Side-chain replacements in a minibinder against a bacterial helix-turn-helix protein

The target was a bacterial DNA-binding helix-turn-helix protein, or possibly one domain of it, with the sequence: MIDFEDFLKEQLKDPDFRAEMEKLEPQYQLERAIIKARLEDGITQKDLAKRTNTTQAVISRVESGSVSPSLKTVNKIAMALGKKLKIEFV

The starting minibinder had 94 residues: SDKDKVRVKAKAKVPADDGDPEKEKTIEKEAEIDKSKVPEEVDFEEVDRLLPYSKNYLQDVLVRFLSLAEKAEGEFYVNTANYVFILREALKEK

Here is the predicted structure of the unmutated complex.
């Protein structure tokens, strides 16, 4: 079976499909970066909430994509996960 | 066989406008998937690989894959349909 990312990459060759996905890609990249880093640390959303002095509900909404967090919130999360936030316009 | 046909519905919330992050719309799709053309058991290694993706992302992709499945044939259909069920399993973890 073809790998998910390879399969998705093939679909992104269609300009209409790509245009729709790219509208949301920055938000999705942020969500994925947070989830991936938390899972790498082997901690729960509740544990991350404690590190960032917030609630599990806030972390859950950020990770699900239900809210768009402030840059300050994103940076606080990154630091709690031992990461640095790097932002580029490409 | 008709007993192998499964109706799958998915919804996702996406921004309504590029410039207004507070406006949302729901996209949704329902399609009939021929389960006889995909493996009977879900590949849970693939489910695990999807866990770093957000709930909204997986919902968005699932809606779009249901739309692809309506037009898909052959091996493309098999891959698309298989991922429909893998995405559903990953979403249960969210």
């Amino acid at each position: 079976m073809i790998d998910f990312e390879d399969f998705l990459k093939e679909q992104l060759k269609d300009p209409d499909f790509r245009a729709e996905m790219e509208k949301l890609e920055p938000q999705y990249q942020l969500e994925r970066a947070i989830i991936k880093a938390r899972l790498e640390d082997g901690i729960t959303q509740k544990d991350l909430a404690k590190r960032t002095n917030t609630t599990q509900a806030v972390i859950s909404r950020v990770e699900s994509g239900s809210v768009s967090p402030s840059l300050k919130t994103v940076n606080k999360i990154a630091m709690a996960l031992g990461k640095k936030l790097k932002i580029e316009f490409v | 066989s008709d007993k192998d046909k499964v109706r799958v519905k998915a919804k996702a919330k996406v921004p309504a406008d590029d410039g207004d992050p507070e406006k949302e719309k729901t996209i949704e799709k329902e399609a009939e998937i021929d389960k006889s053309k995909v493996p009977e058991e879900v590949d849970f290694e693939e489910v695990d690989r999807l866990l770093p993706y957000s709930k909204n992302y997986l919902q968005d992709v699932l809606v779009r894959f249901l739309s692809l499945a309506e037009k898909a044939e052959g091996e493309f259909y098999v891959n698309t349909a298989n991922y429909v069920f893998i995405l559903r399993e990953a979403l249960k973890e969210k």

The site was largely helical. On the target, it ran from an N-terminal loop (M1, I2 and D3) across a nonpolar and aromatic surface (F4, F7, L8, F17, M21, L24 and Y28) to the polar residues E31, R32, K36 and S64. The binder faced it with three helices, nearby loops and its first strand. All structures and changes in binding described here were computational predictions, and none was checked by experiment. Each design was made from, and compared with, the best sequence up to that point, termed the baseline.

The binder replacement P15W was predicted to be neutral. In the first strand, proline and tryptophan both lay against target L24, so the larger ring found no additional partner. The starting design remained the baseline.

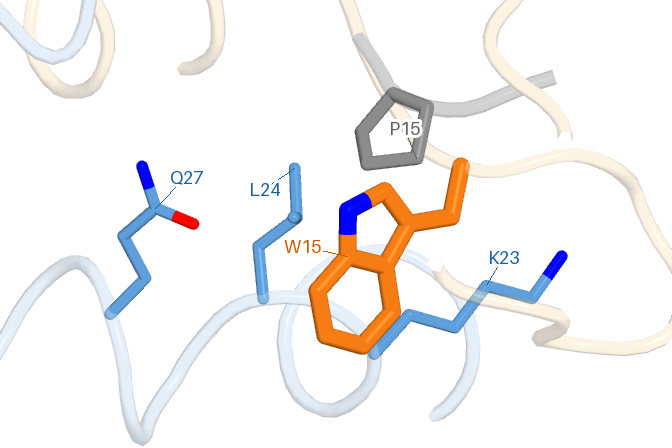
P15W beside target K23, L24 and Q27, with the old side chain in gray, the new one in orange and target residues in blue. Only one of the repeated predictions is pictured each time, with dashes for its possible hydrogen bonds; the discussion ignores those that don't recur across predictions.

D60G was predicted to be highly damaging. In binder helix 2, aspartate had rested against target Y28 and hydrogen-bonded to it, whereas glycine made no lasting contact. Binder Y57 also lost target F4. Glycine may have both emptied this part of the interface and loosened the helix.

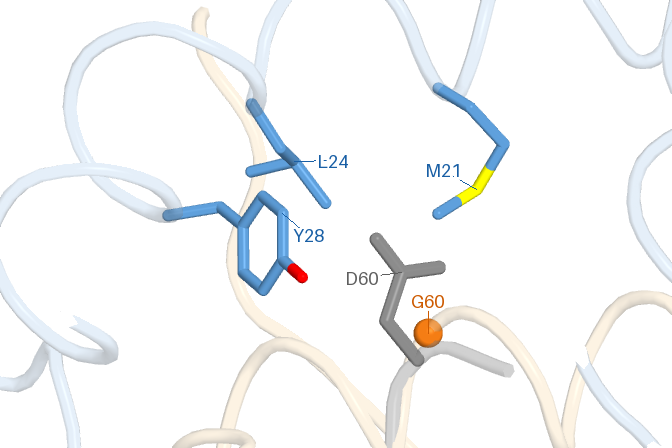
D60G with target M21, L24 and Y28.

L87R made the binder far less likely to bind, by the model, and no reliable complex was obtained. The leucine, in helix 3, had no persistent target contact, so lost contacts did not explain the result. A charge may have been difficult to accommodate near target F4 or within the binder's own fold.

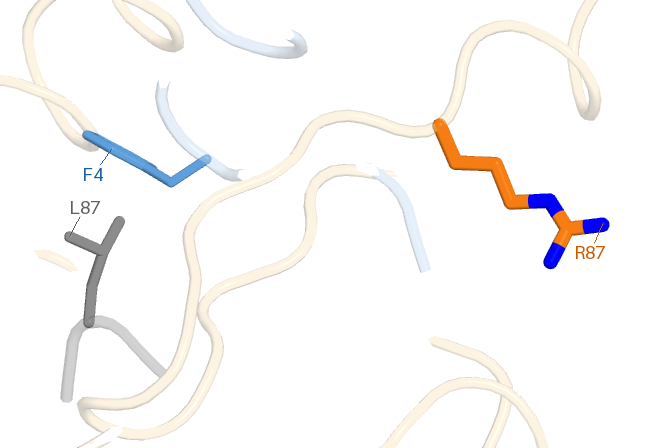
L87R superimposed on the baseline pose, near target F4.

R64L was predicted to be strongly deleterious. From binder helix 2, arginine had reached target F17, E20 and M21, but the leucine variant could not be placed with confidence. This mixed surface may suit a long side chain with a nonpolar stem and a positive tip.

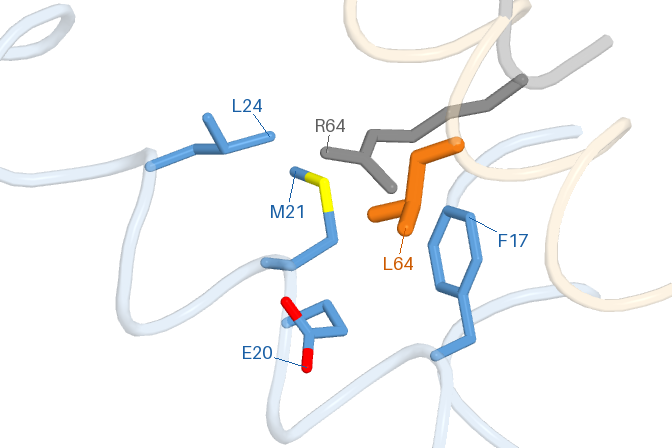
R64L with target F17, E20, M21 and L24.

Y53E was predicted to destabilize the complex severely. This binder loop tyrosine had lain against target F4 and R32 and hydrogen-bonded to target E5. Glutamate gave no dependable binding arrangement, plausibly because it removed the ring and brought a negative charge toward E5.

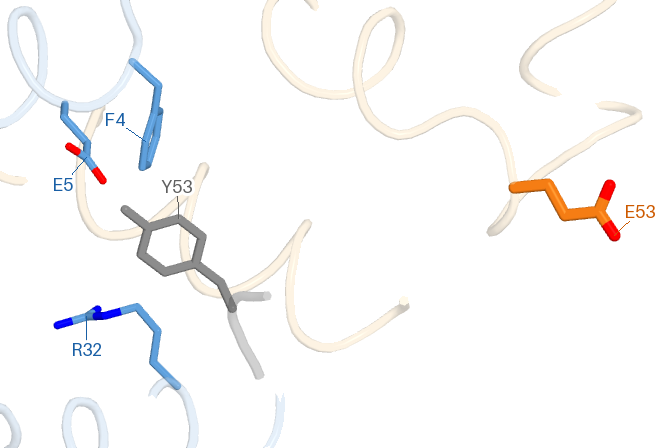
Y53E overlaid on the baseline pose, with target F4, E5 and R32.

Y53W was predicted to be harmful, though less so than glutamate. Tryptophan touched target F4, E5 and R32 but lacked the hydrogen bond to E5. An aromatic ring thus appeared to supply only part of what tyrosine offered.

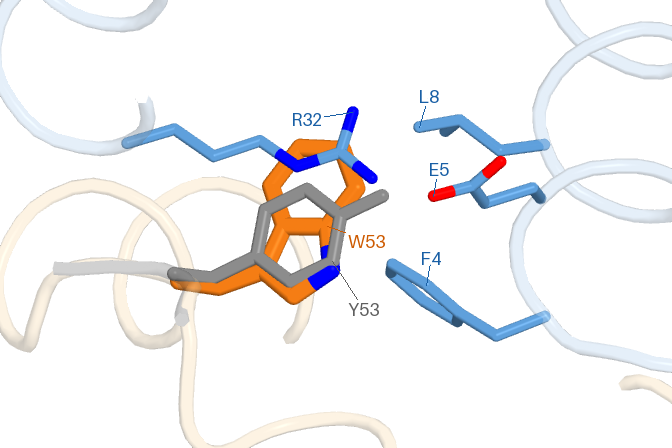
Y53W among target F4, E5, L8 and R32.

D43E was predicted to be very damaging. The aspartate, in a binder loop, had touched target M1, while glutamate held no steady contact. Binder Y57 and R64 also lost target F4 and M21, respectively. Since the charge was unchanged, the extra methylene may have disturbed the fit.

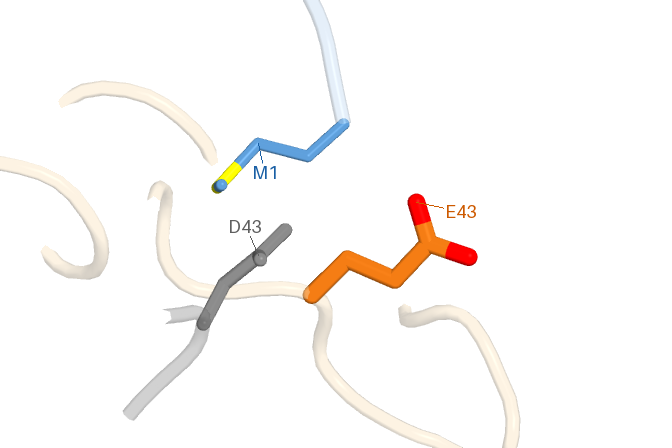
D43E next to target M1.

D60W was predicted to be tolerated, without a clear gain. Where aspartate had met only target Y28, tryptophan also covered F17, E20, M21 and L24, and hydrogen-bonded to E20 instead. Binder R64 lost its contacts with target E20 and M21, suggesting that the bulky ring gained surface at a neighbour's expense.

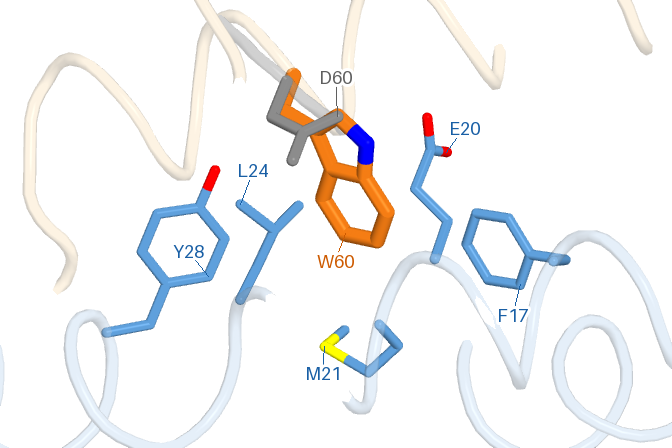
D60W with target F17, E20, M21, L24 and Y28.

D60F was predicted to be advantageous and became the baseline. Phenylalanine covered the same target residues as tryptophan, without a hydrogen bond, and binder R64 kept its partners. Although binder Y53 and N56 lost some packing, the smaller ring seemed to fill this largely nonpolar patch without crowding R64.

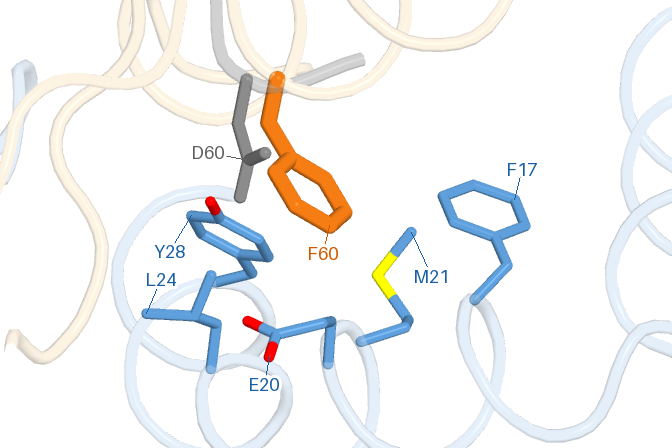
D60F with target F17, E20, M21, L24 and Y28.

E46Q was predicted to stabilize the complex and was carried forward with D60F. In binder helix 1, glutamine preserved the contact with target M1 while removing a negative charge close to target D3. Relief of that repulsion was a likely cause, although binder N56 also regained its packing against target S64 and G65.

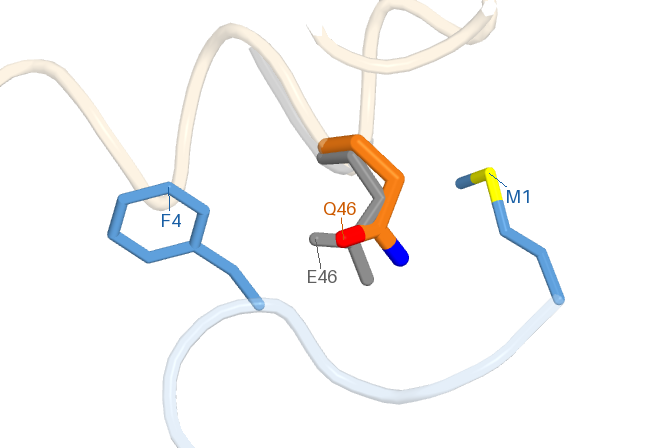
E46Q beside target M1 and F4.

R49K was predicted to be neutral relative to D60F+E46Q, which remained the baseline. Both side chains formed a salt bridge from binder helix 1 to target D3, so either positive group appeared adequate.

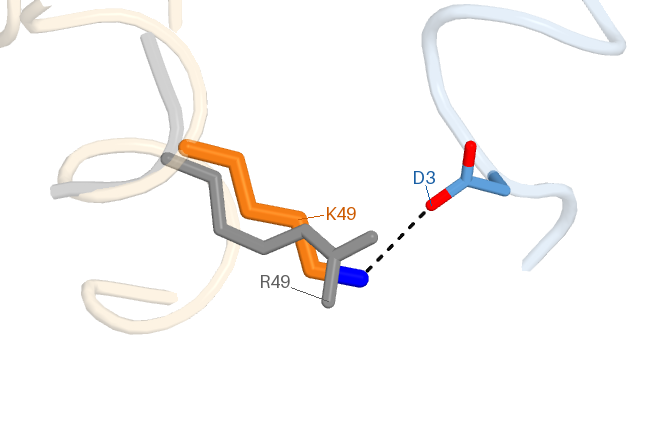
R49K near target D3.

Y57V left the binder much less likely to bind, by the model. The helix 2 tyrosine had spanned target F4, M21 and Y28, of which valine reached only Y28. Neighbouring binder N56 also lost its backbone hydrogen bond to target S64. The short, branched side chain was probably unable to bridge this surface.

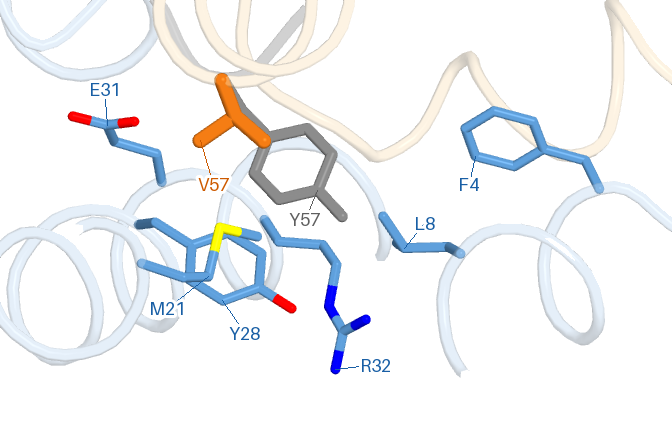
Y57V among target F4, L8, M21, Y28, E31 and R32.

F65T was predicted to be harmless, but was not retained. In binder helix 2, phenylalanine had contacted target F4, F7 and L8, whereas threonine kept F7 and hydrogen-bonded to target Q11. New packing by binder V61, L68 and T80 may have offset the loss of the ring and of other contacts, including the R49 salt bridge.

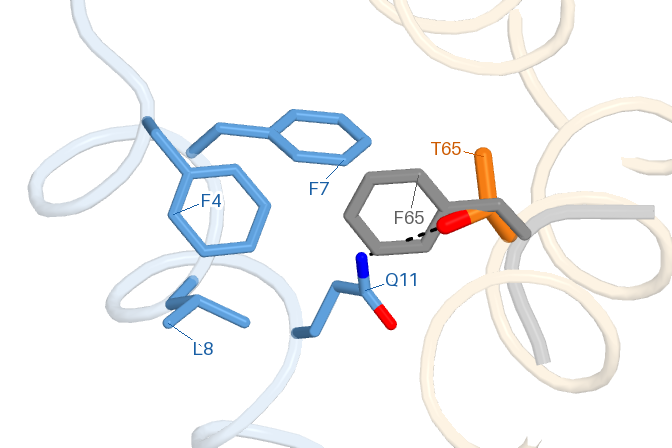
F65T with target F4, F7, L8 and Q11.

P52V was predicted to be tolerated, leaving the baseline unchanged. Valine in this binder loop kept proline's contact with target K36 and added R32. Binder N56 meanwhile lost contacts with target S64 and G65, so the effects may have cancelled.

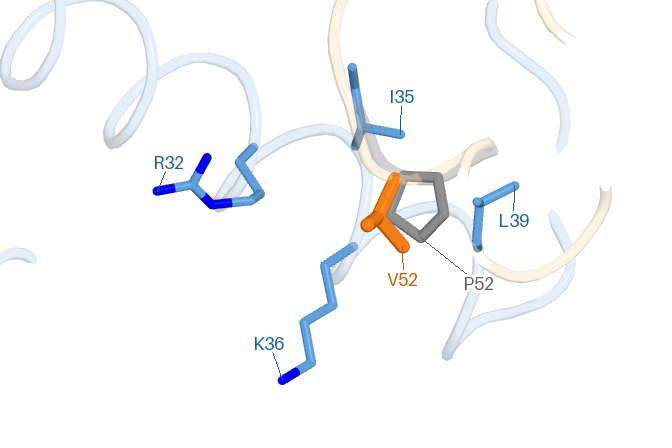
P52V beside target R32, I35, K36 and L39.

L51M was predicted to be neutral and was not kept. Leucine and methionine in binder helix 1 both only grazed target I35 and L39, consistent with a peripheral position.

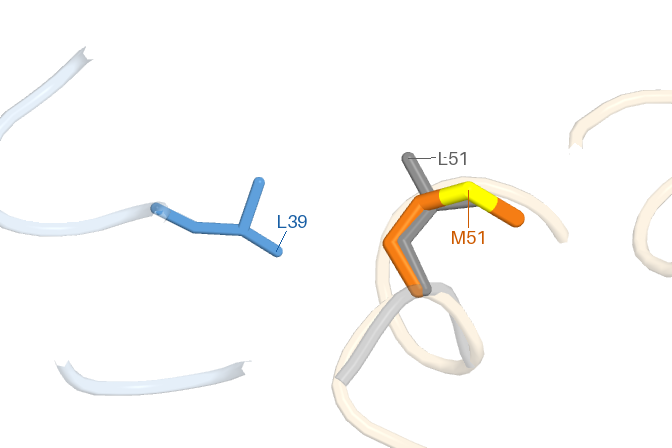
L51M near target L39.

Y83H was predicted to be beneficial and joined the baseline. In binder helix 3, histidine preserved tyrosine's hydrogen bonds to the target backbone at I2 and F4 and its packing against F4 and F7, while exchanging target M1 for D3. Binder Q46 likewise moved from M1 to D3 and gained a hydrogen bond to the F4 backbone. The smaller ring may have let the target's N-terminus settle more favorably, outweighing hydrogen bonds lost by binder Y53 and N56.

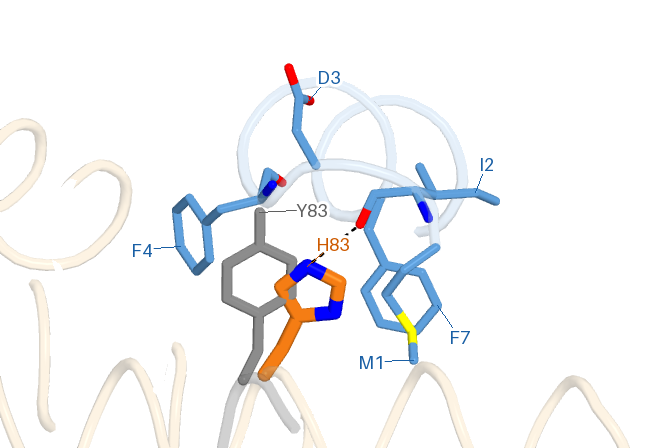
Y83H with target M1, I2, D3, F4 and F7.

P52D was predicted to be severely deleterious. The binder loop proline had rested on target K36, and with aspartate no trustworthy complex emerged, despite the positive target residues nearby. The contacts offered no clear explanation.

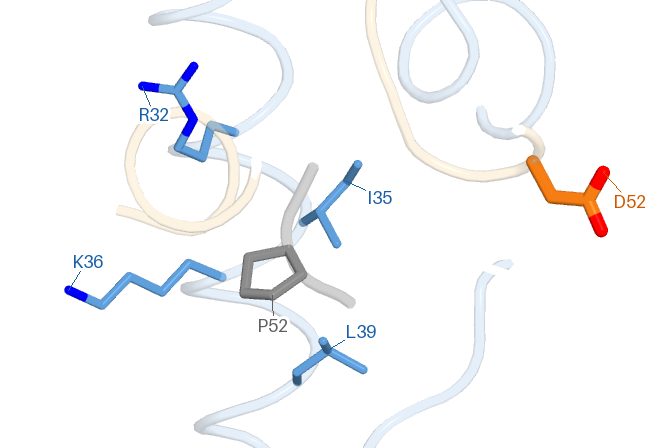
P52D superimposed on the baseline pose, with target R32, I35, K36 and L39.

P52R was predicted to be harmful. Arginine gave up the contact with target K36 and merely brushed R32 and I35, while binder Q46 and H83 lost their packing against target D3. Given the results for valine and aspartate, this position seemed to prefer a compact nonpolar residue to either charge.

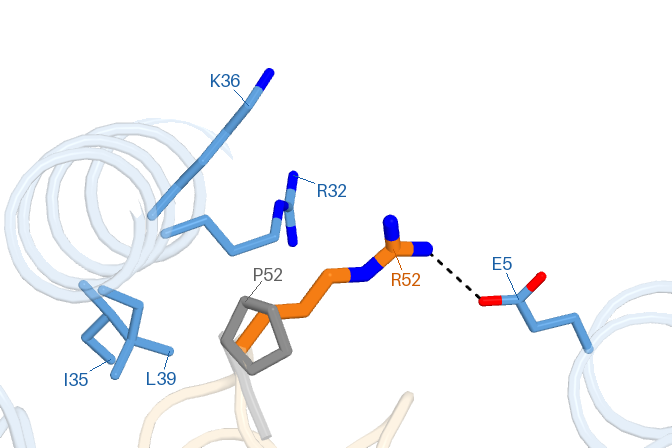
P52R among target E5, R32, I35, K36 and L39.

The best design overall was E46Q+D60F+Y83H. By the model, it was far more likely to bind than the starting design, and its interface was predicted with confidence. Its sequence was: SDKDKVRVKAKAKVPADDGDPEKEKTIEKEAEIDKSKVPEEVDFEQVDRLLPYSKNYLQFVLVRFLSLAEKAEGEFYVNTANHVFILREALKEK

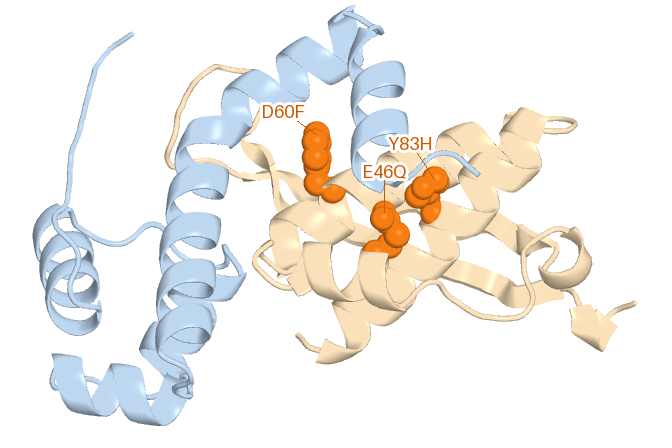
The final complex, with the target in pale blue, the binder in pale orange and the side chains of E46Q+D60F+Y83H as orange spheres.

Taken together, the predictions favored an interface centred on binder helix 2, with aromatic Y57 and F60 covering the target surface around M21 and Y28. Beside them, the long, positive R64 lay against target F17 and, in the final design, formed a salt bridge with target D14. At the target's N-terminus, they favored an uncharged glutamine at binder position 46, a compact hydrogen-bonding ring at 83 and aspartate over glutamate at 43. The binder loop before helix 2 fared best with proline or valine at 52 and tyrosine at 53. Binder positions 15, 49, 51 and 65 each accepted the one alternative tried.

The changes to avoid in the binder, according to the predictions, were glycine at 60, shorter aliphatic side chains at 57 and 64, either charge at 52, glutamate or tryptophan at 53, and arginine at 87. Added bulk alone was not enough, and the preferred side chains appeared to be those that matched the local target surface while leaving room for their neighbours.